Researcher: The target is V-type proton ATPase subunit E from Deinococcus deserti.

Target sequence: MALDKLLEQEAQSEIERIRAEARDRSQMIVAQAQERAQALIESRQRALETQRQAGIVRARSAADLDLNAARLTASESGMSQVYELVNQQITEITRVPEYRDILGRLIYQAREVITDAEAVEVNPAEAALARELVHDIAVRENPAIQGGVRVVARGGKSGITNTLAGRLERVRGELAPQVSRLLAE

Starting binder: MTKKEIKVLMIILDEMRKQFGPDGKSTKSILIAMKKAGLVIAKDSPDIKEVEKFFDEKIKKAN

Here is the predicted structure of the unmutated complex.
Amino acid sequence: MALDKLLEQEAQSEIERIRAEARDRSQMIVAQAQERAQALIESRQRALETQRQAGIVRARSAADLDLNAARLTASESGMSQVYELVNQQITEITRVPEYRDILGRLIYQAREVITDAEAVEVNPAEAALARELVHDIAVRENPAIQGGVRVVARGGKSGITNTLAGRLERVRGELAPQVSRLLAE
Amino acid sequence: MTKKEIKVLMIILDEMRKQFGPDGKSTKSILIAMKKAGLVIAKDSPDIKEVEKFFDEKIKKAN
């Protein structure tokens, strides 16, 4: 009667207390999981942002290197193009009347170096002209020589080649810093 | 040819001439030959008169 109702009320209160504790524990578990998930998201976002900024820096550095390499290549290409155009005109220089004095000077300069000259070697196309300029030693034809001479020492073991093309290569070496700097500006 | 390339052309050709050293007749002859080469190379450039003037001034002094 009164005792039966009191026991039922205590059982009902105990059931409600157990359910409340279960709900509180469940909410705590979810809250902790949400906190850990948010912390992981934030940590990953910071790591990705650091990685992104590092990638941008690397890409900029690589682009700067590529730009500098392209500038150097363009400067070297322009210099090579001018020298090639001059080199192509050397053949035409051998055909102008002024070449007689040039060839004479090339022979003279080579003979200053080879004081015991036995012969001068010239292209077959230049041999007639060379024979007008040199009378004291032999003039030999050598198709490997163009636009100048090879002066051969007595004994035939040594000599010097003095051609317009060889002079152009020397000029290229001597002027390379100045020409490269001028073309890059 | 660009203006810079024309300037390089004149520098190269003048240095080719200088390697023969001072000599009245031979210096003039090489300057005329270098002028002829320069004018052919520069034939389509608006700056061809600059090449001509550069060498003509040097040829005049070689007299």

Modeller: All structures and mutation effects here are computed predictions, not measurements.

Researcher: With binder Ile41 to Tyr, would the binder hold the target more firmly?

Modeller: No, far less firmly, by prediction. Ile41, in the binder's second helix, rests against target Leu85, Val86 and Gln89. Tyrosine keeps only Gln89, which suggests that its ring fits this largely nonpolar patch poorly.

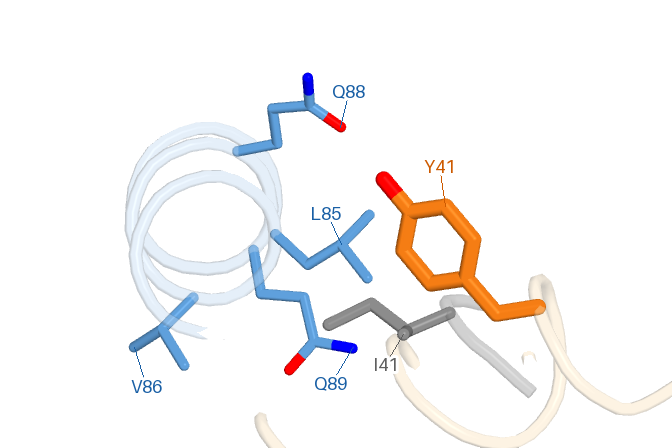
Ile41 to Tyr near target Leu85, Val86 and Gln89, with the old side chain gray, the new one orange and target residues blue. The close-ups each come from a single predicted structure, whose polar contacts are dashed; the text goes by what most predictions agree on, which may be fewer bonds.

Researcher: Can you tell me whether Val40 to Ile improves affinity?

Modeller: No, predicted affinity is steady, so Val40 stays. Either side chain lies against target Gln89, and the extra carbon finds no new partner.

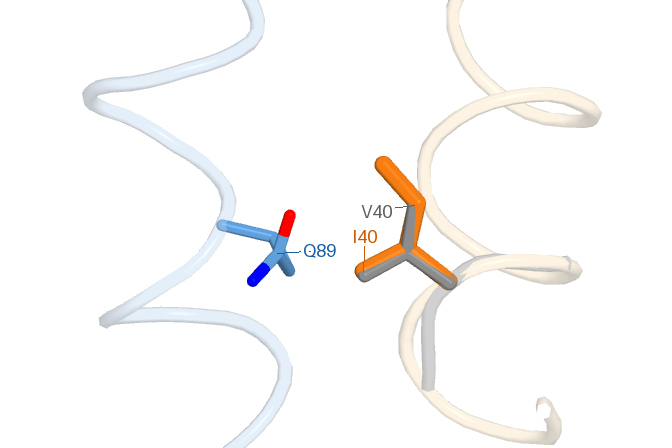
Val40 to Ile beside target Gln89.

Researcher: Does Ser29 to His improve binding, or is it a liability?

Modeller: Neither; it's predicted to be neutral and isn't kept. From the second helix, histidine touches target Glu98 and Asp101 and hydrogen-bonds to Asp101, just as serine does.

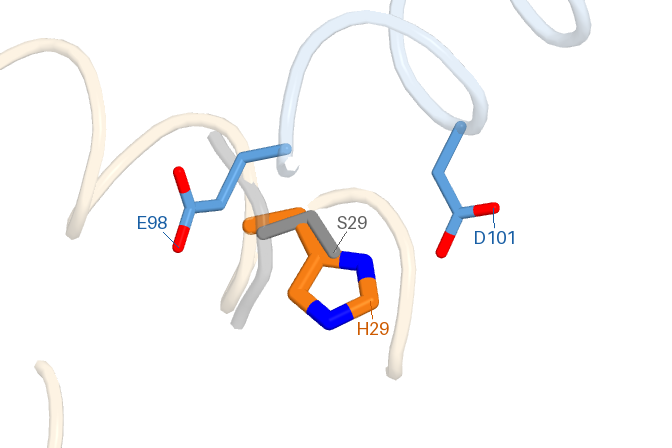
Ser29 to His with target Glu98 and Asp101.

Researcher: Do Val40 to Gln and Ile41 to Met together make a weaker binder?

Modeller: Yes, probably weaker in the prediction, so the baseline stands. Both positions keep their target partners, Gln89 for the first and Leu85, Val86 and Gln89 for the second. Elsewhere, binder Ile12 loses target Val82 and binder Phe20 loses target Leu164. The longer, flexible side chains may shift the fit, but neither can be blamed alone.

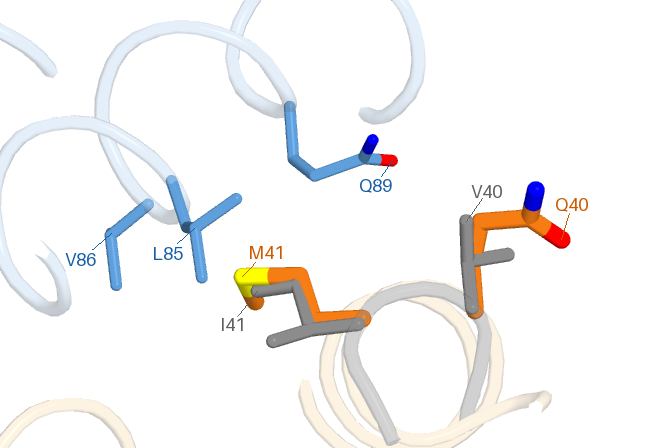
Val40 to Gln and Ile41 to Met near target Leu85, Val86 and Gln89.

Researcher: Does the binder bind better with Ser29 to Tyr and Ile32 to Asp?

Modeller: No, predicted binding is far worse. In the baseline, both positions touch target Glu98, and the serine hydrogen-bonds to target Asp101. Aspartate might be repelled by these acids, or tyrosine might crowd them, but this candidate cannot be placed reliably enough to tell.

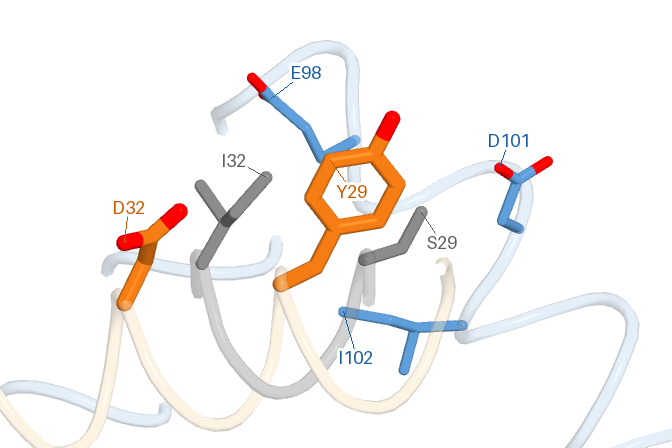
Ser29 to Tyr and Ile32 to Asp with target Glu98, Asp101 and Ile102.

Researcher: Would Phe20 to Glu give a firmer hold?

Modeller: No, the modelled hold is far looser. Phe20, at the end of the binder's first helix, nestles against target Leu106 and Leu164, and its backbone hydrogen-bonds to Arg105. Glutamate trades these for a salt bridge with target Arg167, apparently a poor substitute for hydrophobic packing.

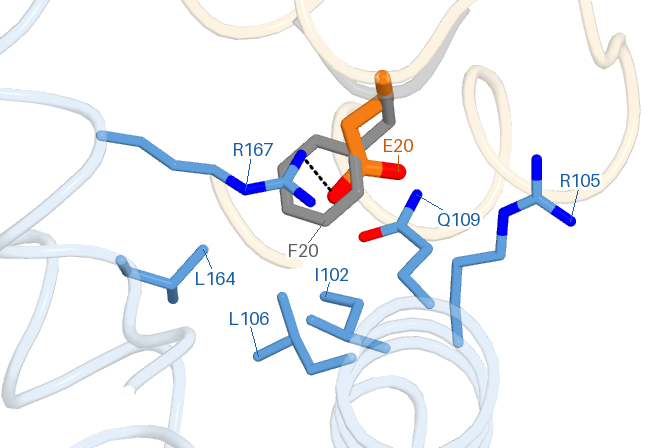
Phe20 to Glu among target Arg105, Leu106, Leu164 and Arg167.

Researcher: Does affinity improve with Glu5 to Phe?

Modeller: No, computed affinity probably drops. Early in the first helix, the ring keeps target Val82 and adds Leu183. Other contacts come and go, and binder Ser29 loses its hydrogen bond to target Asp101, but no clear cause emerges.

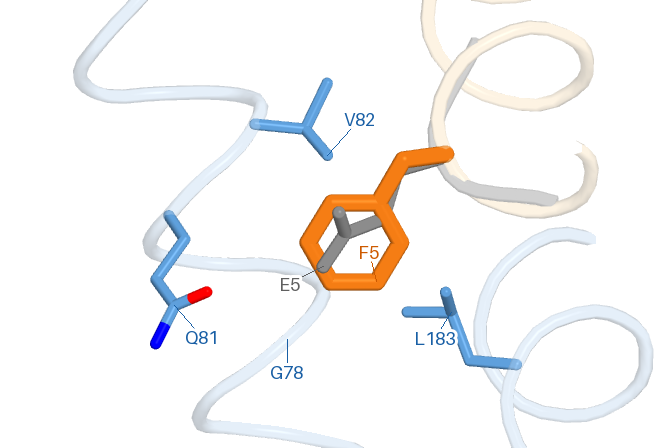
Glu5 to Phe near target Val82 and Leu183.

Researcher: Is Ile41 to Trp an improvement or a liability?

Modeller: It's a large liability for predicted binding, and the starting design remains the baseline. Tryptophan touches target Leu85 and Gln89 but loses Val86, while binder Val8 and Ile12 come off target Val82. As with tyrosine, a bulky ring here seems to disturb the first helix's seating too.

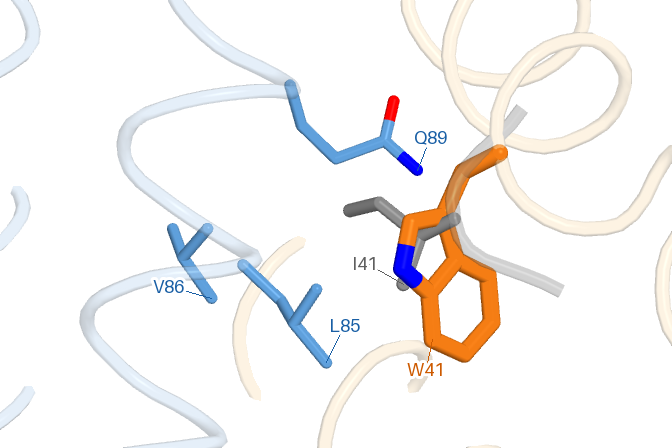
Ile41 to Trp beside target Leu85, Val86 and Gln89.

Researcher: Do Ile11 to Leu and Ser26 to His weaken the binder?

Modeller: No, it's predicted to be stronger, and this candidate becomes the baseline. Leucine, in the first helix, meets target Leu175 as isoleucine does. In the loop, histidine reaches target Asp101, where serine has no consistent partner. The backbones of binder Gln19 and Phe20 also gain hydrogen bonds to target Arg167 and Gln109, respectively. Either mutation, or both, could be responsible.

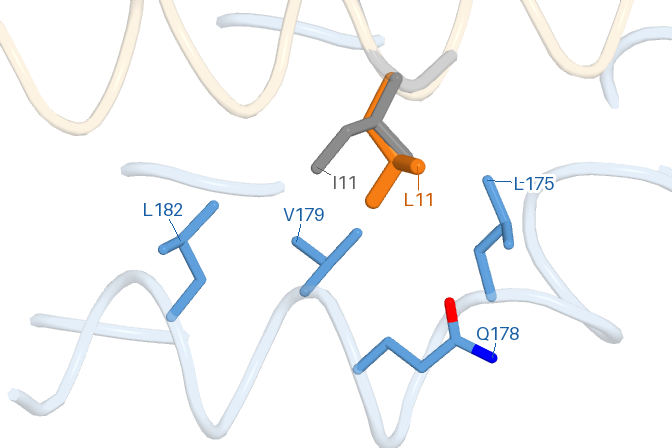
Ile11 to Leu near target Leu175, Val179 and Leu182.

Researcher: Is binding better with Leu9 to Tyr and Leu11 to Val?

Modeller: No, it's modelled as far worse, so both leucines stay. Tyrosine leaves target Val82 for Leu85, Val86 and Gln89, hydrogen-bonding to the Leu85 backbone, while binder Leu13 loses Val86. Valine keeps target Leu175 and adds Leu182. The new contacts may come at the expense of a snug fit, though the two effects can't be separated.

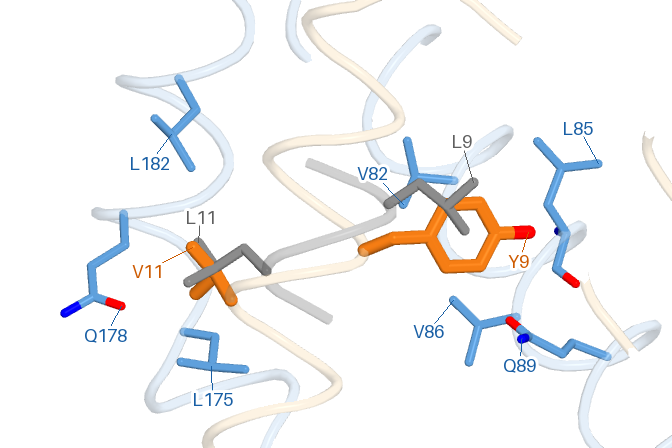
Leu9 to Tyr and Leu11 to Val with target Val82, Leu85, Val86, Gln89, Leu175 and Leu182.

Researcher: With Phe20 to Ile, would the binder hold on more firmly?

Modeller: Yes, more firmly by prediction, and Ile20 joins the baseline. Phenylalanine by now contacts target Ile102, Arg105, Leu106, Leu164 and Arg167. Isoleucine gives up the two leucines but keeps the rest, along with backbone hydrogen bonds to Arg105 and Gln109. A smaller side chain that is still nonpolar may sit more comfortably, although the contacts alone don't explain the gain.

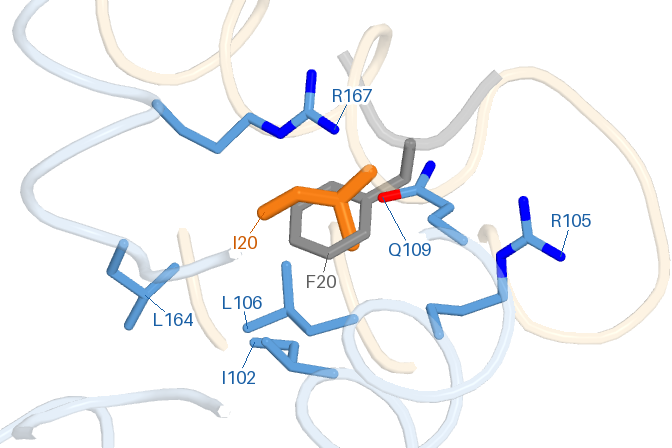
Phe20 to Ile among target Ile102, Arg105, Gln109 and Arg167.

Researcher: Can you say whether Glu5 to Gln with Ile12 to Val improves affinity?

Modeller: No, expected affinity is steady, and neither is kept. Glutamine still touches target Val82 and adds hydrogen bonds to Gln81 and the Gly78 backbone. Valine, midway along the first helix, keeps target Tyr83 but exchanges Val82 and Val86 for Val171.

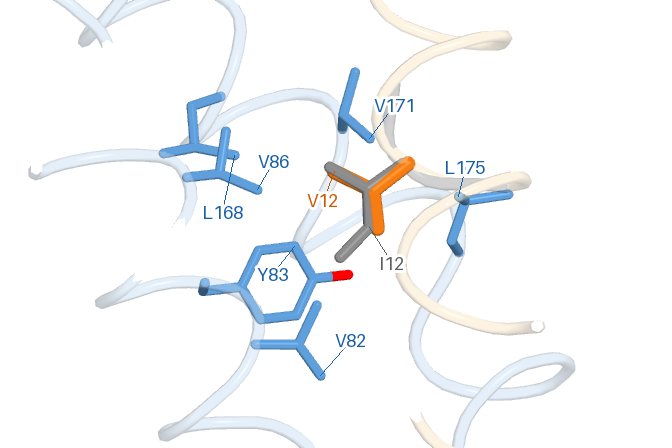
Ile12 to Val near target Val82, Tyr83, Val86 and Val171.

Researcher: Does Glu5 to Gln alone help binding or hurt it?

Modeller: Neither; it's computed to be neutral, so Glu5 stays. The same hydrogen bonds form, while binder Ile12 loses target Val82 and binder His26 loses target Asp101, perhaps offsetting them. By comparison, Ile12 to Val seems to matter little in the previous candidate.

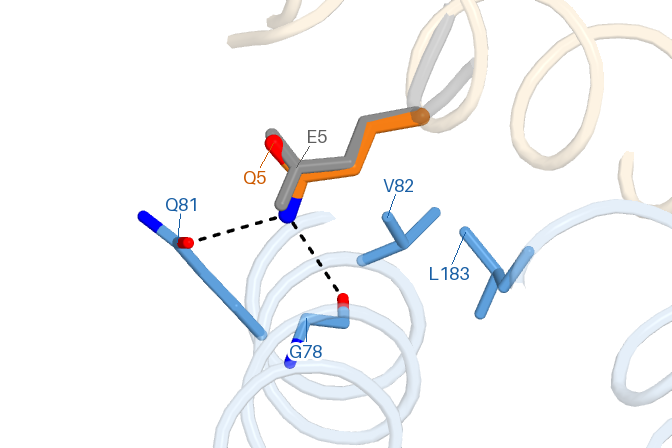
Glu5 to Gln beside target Gly78, Gln81 and Val82.

Researcher: Does Glu15 to Gln make this a weaker binder?

Modeller: No, predicted binding is essentially unchanged, and the baseline stands. Both residues lean from the first helix onto target Val171 and Leu175. Glutamine replaces a like-charge pairing with target Glu174 by a hydrogen bond, but binder His26 again loses target Asp101, which may cancel any benefit.

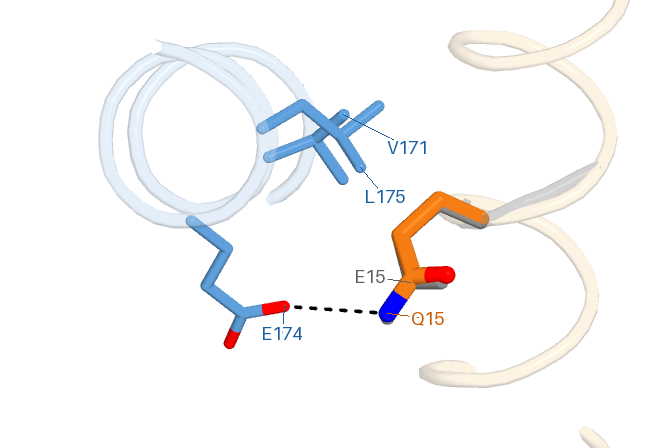
Glu15 to Gln with target Val171, Glu174 and Leu175.

Researcher: Does the binder bind better with Gly21 to Ser?

Modeller: Yes, slightly better in the prediction, and the mutation is kept. This loop glycine only grazes target Arg105, and serine brushes both Arg105 and Gln109. The benefit may be indirect: binder Asp23 gains a salt bridge with target Arg105, although binder Gln19 and His26 lose hydrogen bonds to target Arg167 and Asp101.

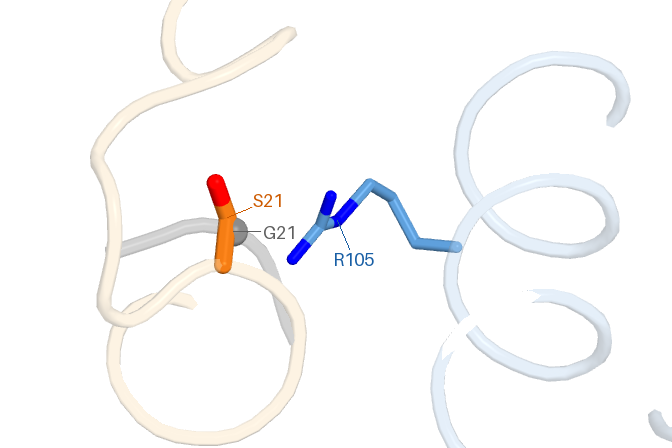
Gly21 to Ser near target Arg105.

Researcher: Which candidate is best overall?

Modeller: The one carrying Ile11 to Leu, Phe20 to Ile, Gly21 to Ser and Ser26 to His. It is predicted to bind far better than the start, with a confidently modelled interface.

Final binder: MTKKEIKVLMLILDEMRKQISPDGKHTKSILIAMKKAGLVIAKDSPDIKEVEKFFDEKIKKAN

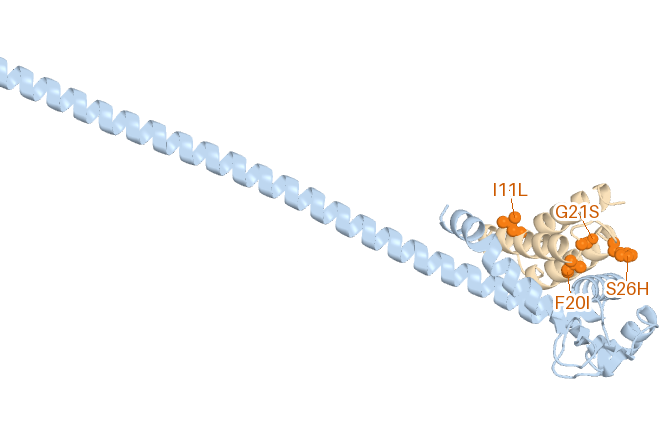
The final complex, with the target pale blue, the binder pale orange and side chains that differ from the start as orange spheres.

Researcher: What does this target want from a binder?

Modeller: The predictions favor a nonpolar face built from aliphatic side chains. Binder Val8, Leu9, Ile12 and Leu13 cover the target patch around Val82, Tyr83 and Val86, and binder Ile41 adjoins them at target Leu85 and Gln89. Binder Leu11 and Met16 cover target Leu164, Leu168, Val171 and Leu175. At binder position 20, beside target Ile102 and Arg105, isoleucine is preferred to phenylalanine.

Around that face, they favor polar partners: binder Asp23 for target Arg105, binder His26 and Ser29 for target Asp101, and binder Lys36 for target Glu98. Serine has a slight edge over glycine at binder position 21, while extra hydrogen bonds from positions 5 and 15 bring no net gain.

They argue against large rings at binder position 41, glutamate at 20 and probably phenylalanine at 5. The binder pairs Tyr9 with Val11 and Tyr29 with Asp32 are also strongly disfavored, and Gln40 with Met41 is probably best avoided.